Q: A tyrosine sits on a loop of this chorismate mutase from Acidobacteriota, beside helices rich in charged side chains. What does such a site want from an 88-residue minibinder?

The target: MSLADWRRRIDEIDRKLVELLNERSKCALEIGKLKQQANLPLYQPDREREVLENAEHNNGGPLTDAAIRRLFERIIDEARSAERIAMHKDSDGKADAKGGSSDS

The starting binder: MTEEEIREELREIAKGDEEEQKREARKLLEKQYPVYRRMAEKGETVSKMMYYFLKQTGGVVSEDVMLIVEEVFRDFAWEIKDEVEAER

Structure prediction before any mutation:
Amino acid sequence: MSLADWRRRIDEIDRKLVELLNERSKCALEIGKLKQQANLPLYQPDREREVLENAEHNNGGPLTDAAIRRLFERIIDEARSAERIAMHKDSDGKADAKGGSSDS
Amino acid sequence: MTEEEIREELREIAKGDEEEQKREARKLLEKQYPVYRRMAEKGETVSKMMYYFLKQTGGVVSEDVMLIVEEVFRDFAWEIKDEVEAER
Repeated sequence: MSLADWRRRIDEIDRKLVELLNERSKCALEIGKLKQQANLPLYQPDREREVLENAEHNNGGPLTDAAIRRLFERIIDEARSAERIAMHKDSDGKADAKGGSSDS
Repeated sequence: MTEEEIREELREIAKGDEEEQKREARKLLEKQYPVYRRMAEKGETVSKMMYYFLKQTGGVVSEDVMLIVEEVFRDFAWEIKDEVEAER
């Protein structure tokens, strides 16, 4: 395979990674809604530990376990940020519905 | 810094506009750098670092202001995590 062939394979892999990350984030947002309904905290350290441990256990290389852990910590952080922002918008939407609003 | 000093400074930060809030929040966090650096050296996650910060600052300012401060905190915390990794 040429250099160009390997680069095309990476580009296709990267496209799939973006798709999977956003699907994961959609799941995280739905879980966040359920946590809100059940009055559970946004930060759940036992669950974060489980996700990181599962990612490391699934790792067959060549990335190290440490590299996988760092990547998943960032994935979890970005998903939690999106969830936090979504919770804030829901509060504004409810306030807007009750009080009237010009905010979109 | 003591918890009350952090909370008082955050109340002053809230009085500014968004750009002032970002700048002043960053300065506040820099004063606490040794605490967060130590947490990162122990392998703590950014989520744990944020949880520690929020325990000290909860309820002090509006949710709008806290969202801005939290984004500044995330940038600050990730910079520290990157520093620790680069030194290994």

A: Every structure and outcome here is a computed prediction, with nothing measured experimentally. The binder's third helix lies by that tyrosine, target Y43, and its fourth runs along the target from R70 to H88. Each variant carries binder substitutions and is compared with the baseline, the best design so far.

Q: Does V46I strengthen binding?

A: No, predicted binding gets weaker. Binder V46, in the third helix, hydrogen-bonds to target E73 through its backbone. With isoleucine, the binder cannot be placed reliably, so the cause is unclear.

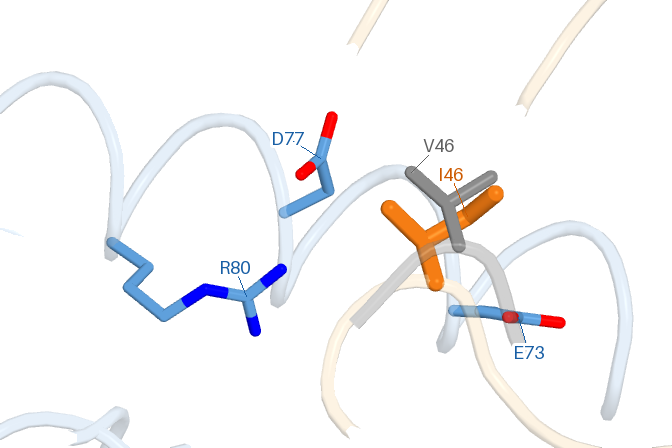
V46I beside target E73, D77 and R80, with the old side chain gray, the new one orange and target residues blue. Here and below, any dashes link polar atoms that lie close in one sampled model; the text goes by what most predictions agree on, which may be fewer bonds.

Q: What happens to binding with E63D?

A: It likely goes up. In the fourth helix, aspartate keeps the salt bridge to target R84 and the packing against H88, and adds a hydrogen bond to that histidine. Binder D64 now leans on it too. The shorter acid seems to fit better, and this becomes the baseline.

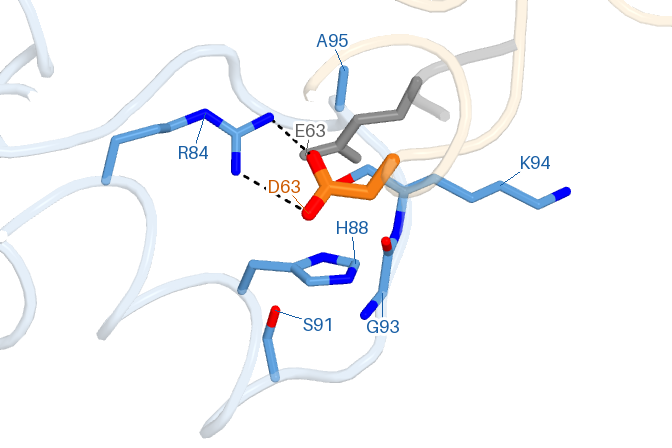
E63D with target R84 and H88.

Q: Does S47L+K48E+Y51V sacrifice binding strength?

A: No, predicted strength improves greatly. In the third helix, leucine trades serine's hydrogen bonds to target E48 and R80 for packing against both, plus Y43, Q44 and P45. The binder's new E48 pairs with target R49, its V51 keeps target P45 but leaves Y43, and its E70 gains a hydrogen bond to that tyrosine. Burying leucine plausibly helps, though no substitution is isolated here. All three carry forward.

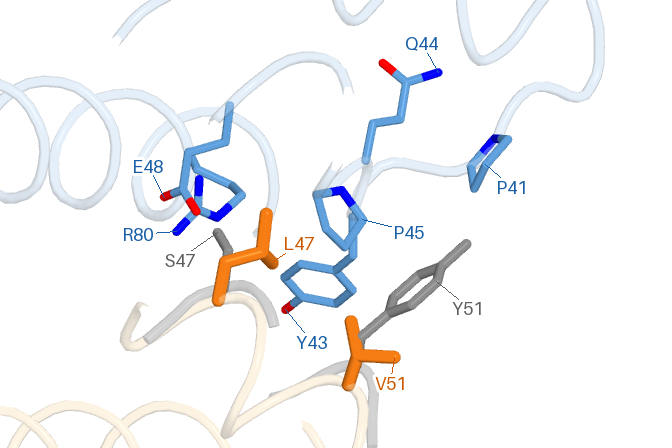
S47L and Y51V among target Y43, Q44, P45, E48 and R80.

Q: Is E44D an upgrade or a downgrade?

A: Neither; it is a sideways move in the predictions. Either acid at this binder loop position only grazes target R49. Binder E70 gains packing against target R84, but the baseline stays.

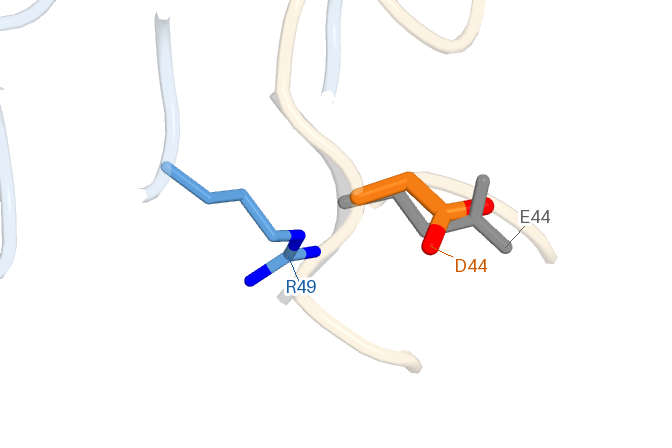
E44D near target R49.

Q: Is L54I+D63Q worth pursuing?

A: No, it is predicted to bind worse. Third-helix position 54 still rests against target Y43. Glutamine at 63 loses target H88 and swaps the R84 salt bridge for a hydrogen bond, which may be the costlier change.

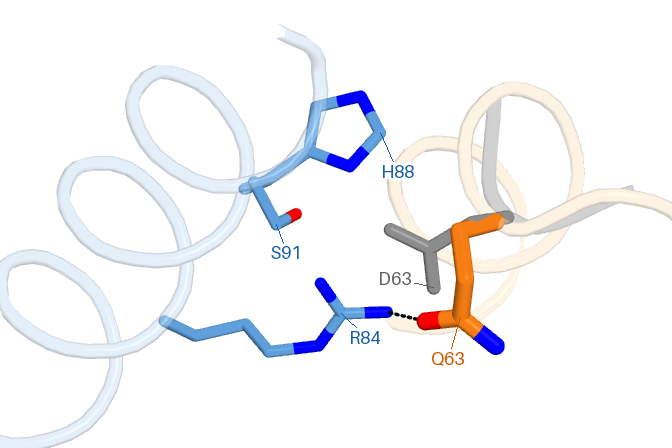
D63Q with target R84, H88 and S91.

Q: Does D63E reduce the binder's hold?

A: Yes, the modelled hold is reduced. Restoring glutamate leaves only glancing contact with target R84 and H88. The charge is unchanged, so side-chain length appears to matter.

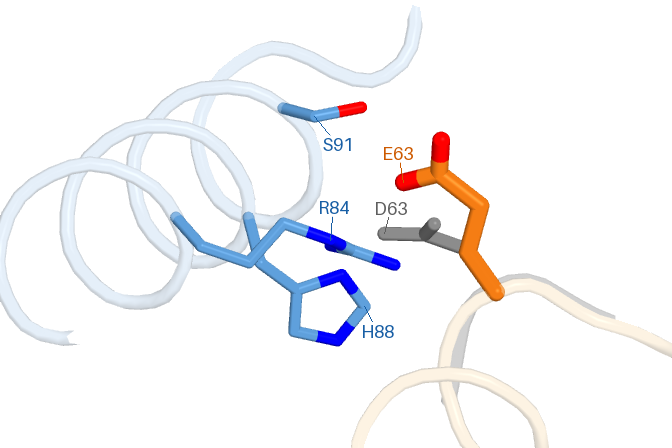
D63E beside target R84, H88 and S91.

Q: Does V51M+D63E strengthen binding?

A: No, computed binding weakens. Position 51 shifts from target P45 to Y43, which binder M50 stops touching. Binder E63 keeps the bridge to target R84 but loses H88. Since D63E is unfavorable alone, methionine's share is uncertain.

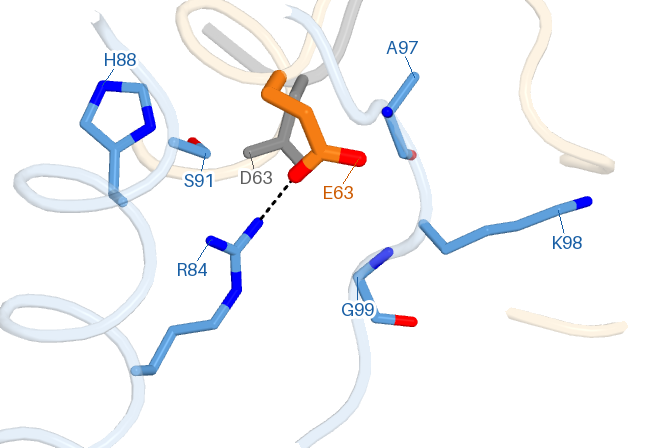
D63E with nearby target residues, including R84 and H88.

Q: What happens with Q32N+E48Q?

A: Binding likely goes up. Position 32, in the second helix, has no lasting target contact either way. Binder Q48 gives up the salt bridge to target R49 and only brushes P45, while binder E70 gains packing against target R84. These contacts do not readily explain the gain. Both substitutions join the baseline.

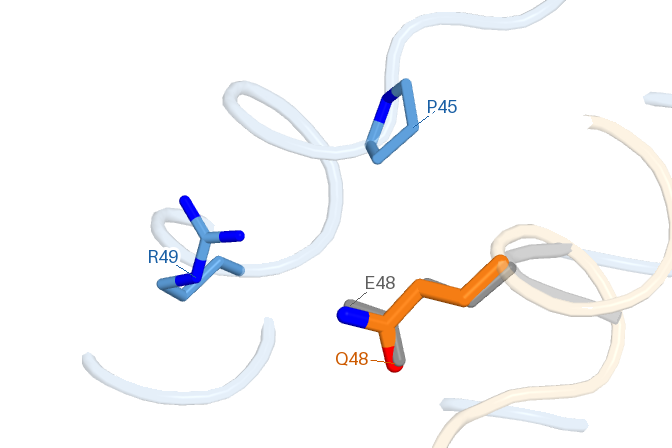
Binder E48Q near target P45 and R49.

Q: Does L47F+D63E sacrifice strength?

A: Yes, a great deal of predicted strength. Phenylalanine keeps only target Y43 and R80 from leucine's pocket, and binder E63 lacks the hydrogen bond to target H88. Binder M50, V51 and D64 also lose packing. The ring may be too bulky, compounding the cost of D63E.

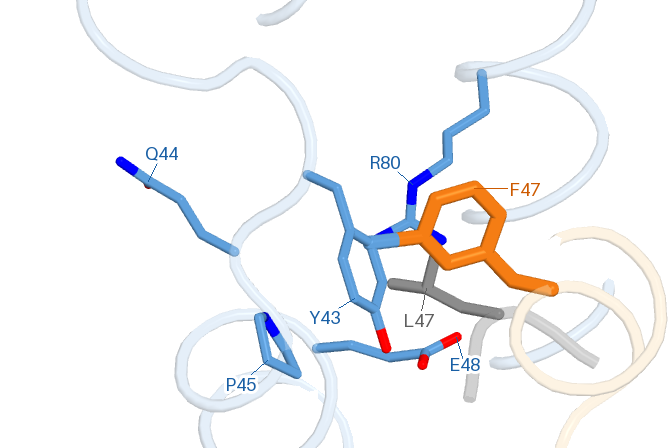
L47F among target Y43, Q44, P45, E48 and R80.

Q: Is L47A+R74E an upgrade or a downgrade?

A: A large predicted downgrade. Alanine scarcely reaches the pocket. Binder R74, in the fourth helix, bridges to target D77 and E78 and hydrogen-bonds to S81; glutamate instead puts a like charge near D77, though it pairs with target R84. Binder D63 loses its links to target R84 and H88. Both lost packing and repulsion could contribute.

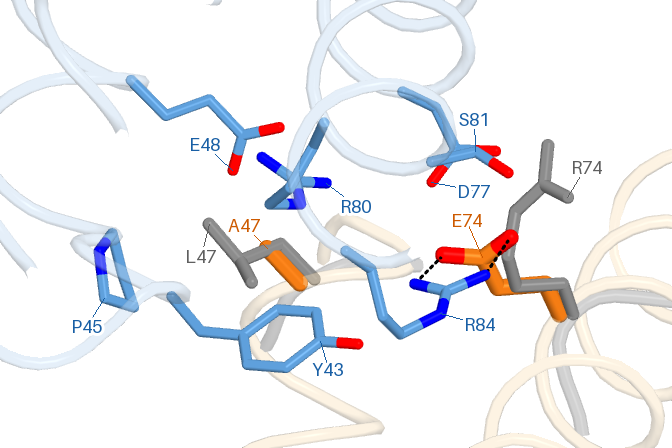
L47A and R74E with target Y43, P45, D77, S81 and R84.

Q: Is L67E worth pursuing?

A: No, it is expected to bind far worse. Binder L67, in the fourth helix, lies against target R84 and H88. Glutamate yields no dependable model of the complex, suggesting that this spot needs nonpolar packing despite the nearby positive charge.

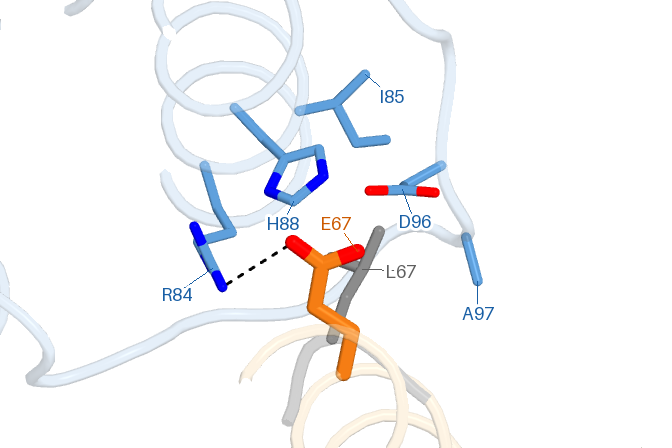
L67E beside target R84, I85 and H88.

Q: Does K81E loosen the hold?

A: Yes, the predicted hold drops sharply. Binder K81, further along that helix, forms a salt bridge with target E73. Reversing its charge presumably sets acid against acid, though the resulting arrangement is too uncertain to show it.

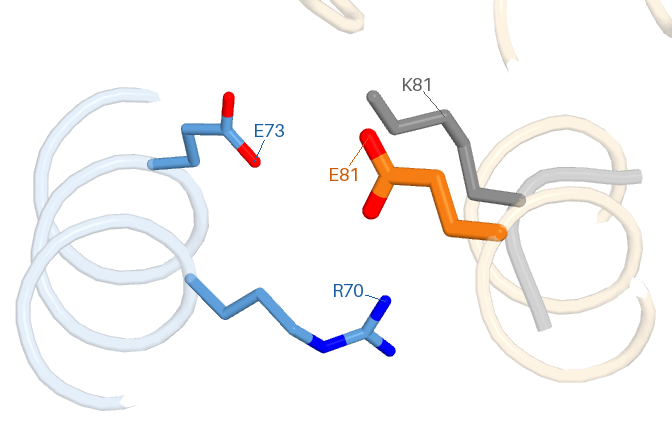
K81E near target R70 and E73.

Q: Does L47A+D63Q+E70I strengthen binding?

A: No, modelled binding gets much weaker. Alanine retains only target Y43. Binder positions 63 and 70, both in the fourth helix, lose their salt bridges to target R84, and isoleucine's side chain cannot hydrogen-bond to Y43. Binder R74 now sits near the like charges of target R74 and R84. The damage may well be shared.

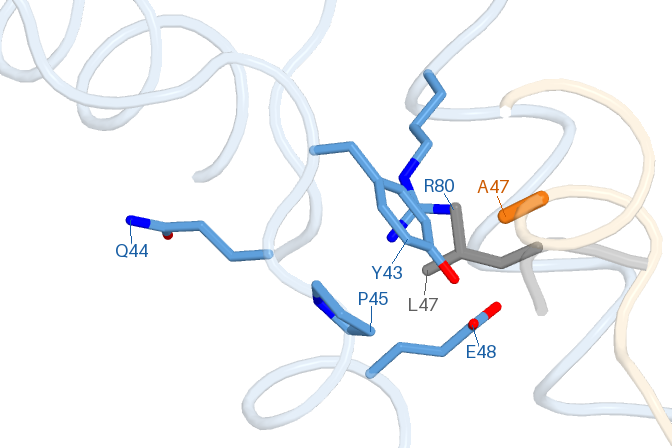
L47A among target Y43, Q44, P45, E48 and R80.

Q: What happens with L47G?

A: Binding likely goes down. With no side chain, glycine hardly meets target Y43, E48 and R80. Binder V51 picks up contact with the tyrosine, but binder E70 loses its hydrogen bond to it. This lone substitution suggests that filling the pocket matters.

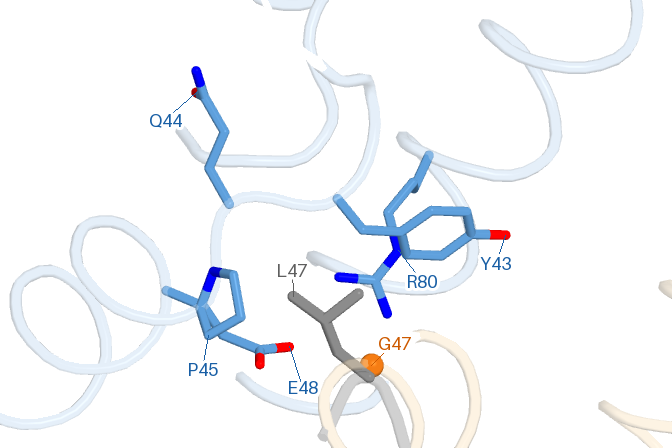
L47G with target Y43, Q44, P45, E48 and R80.

Q: Does L47E+R74H sacrifice strength?

A: Yes, predicted strength falls steeply, and no trustworthy binding arrangement emerges. An acid replacing leucine may repel target E48, while mostly neutral histidine is probably a poor stand-in for arginine opposite target D77 and E78.

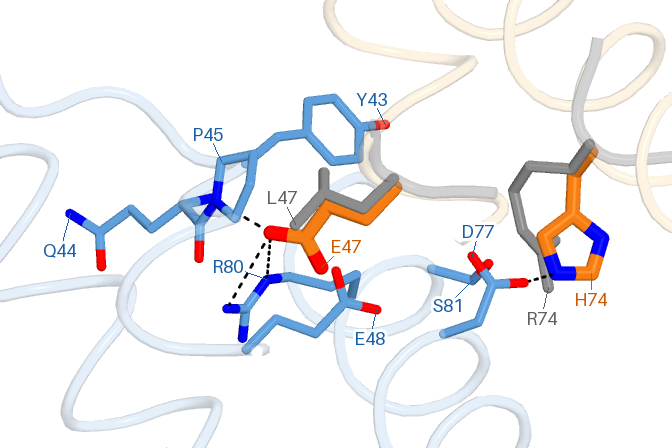
L47E and R74H with target Y43, E48, D77, R80 and S81.

Q: Is L54F+L67A+E85D an upgrade or a downgrade?

A: A major downgrade, as computed. Binder F54 still meets target Y43, but alanine loses H88 and only skims R84. Near the fourth helix's end, aspartate gives up glutamate's packing and salt bridge with target R70. Binder L47, V51 and D63 shed contacts too. The two shortened side chains are plausible causes.

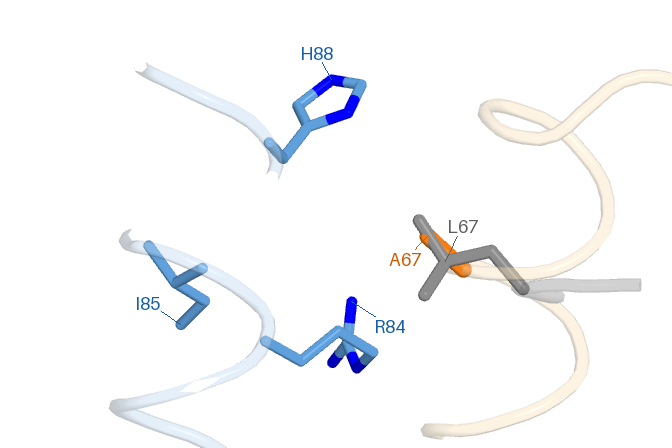
L67A beside target R84, I85 and H88.

Q: Is E70Q+E85D worth pursuing?

A: No, its predicted binding is far worse. Glutamine keeps the hydrogen bond to target Y43 but loses the bridge to R84, as does binder D63. Binder D85 pairs with target R70 without packing against it, and binder L47 and V51 lose loop contacts. Neutralizing position 70 may be costly, but its effect is not isolated.

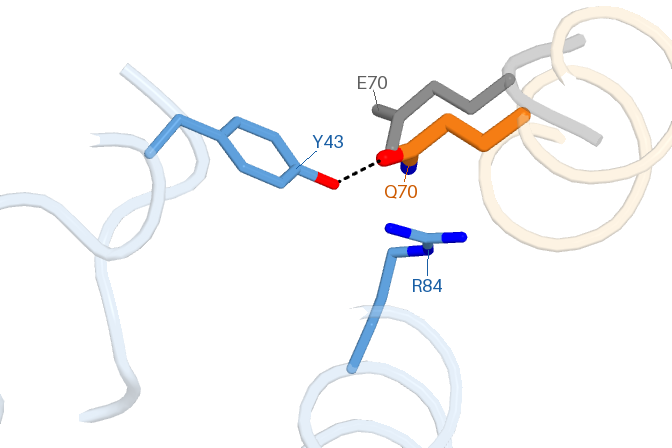
E70Q with target Y43 and R84.

Q: Does L47V+E70M+R74G reduce the hold?

A: Yes, the expected hold is greatly reduced, and the binder's placement becomes uncertain. The variant shrinks the pocket-filling residue and removes the charged partners of target R84, D77 and E78; any of these could contribute.

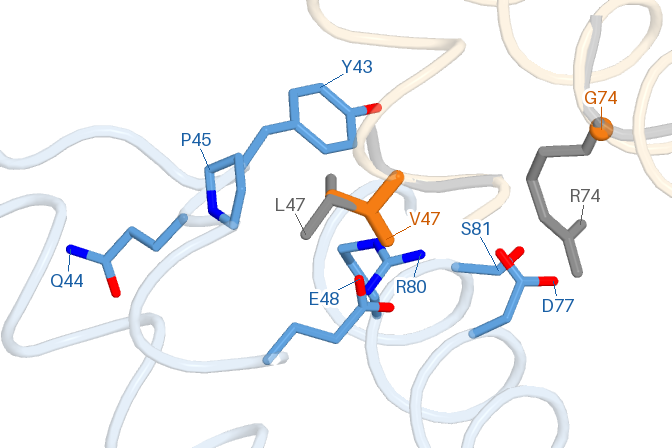
L47V and R74G laid onto the baseline's pose, with target Y43, P45, D77, R80 and S81.

Q: Which design comes out best?

A: The one carrying Q32N+S47L+K48Q+Y51V+E63D. It is predicted to bind far better than the start, with a confidently modelled interface.

Its sequence: MTEEEIREELREIAKGDEEEQKREARKLLEKNYPVYRRMAEKGETVLQMMVYFLKQTGGVVSDDVMLIVEEVFRDFAWEIKDEVEAER

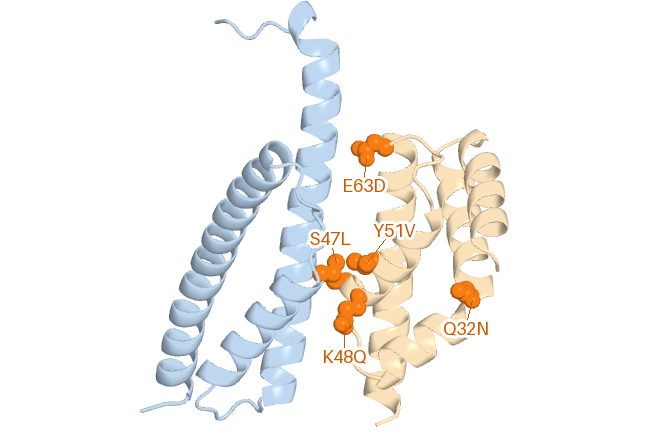
The final complex, with the target pale blue, the binder pale orange and side chains that differ from the start as orange spheres.

Q: So what does this target want?

A: At the target's Y43 loop, the predictions favor leucine at binder position 47, with nonpolar support from 50, 51 and 54. Around target R84 and H88, they favor a short acid at binder 63, leucine at 67 and glutamate at 70. Further along, they favor complementary charges: binder R74 opposite target D77 and E78, binder K81 opposite target E73, and binder E85 opposite target R70. The evidence for binder 70, 74 and 85 comes only from combined substitutions.

On the binder, they disfavor isoleucine at 46, glycine at 47, a longer acid at 63, and glutamate at 67 or 81. Other small, aromatic or acidic replacements for L47 also look risky, as does stripping target R84 of its acidic partners.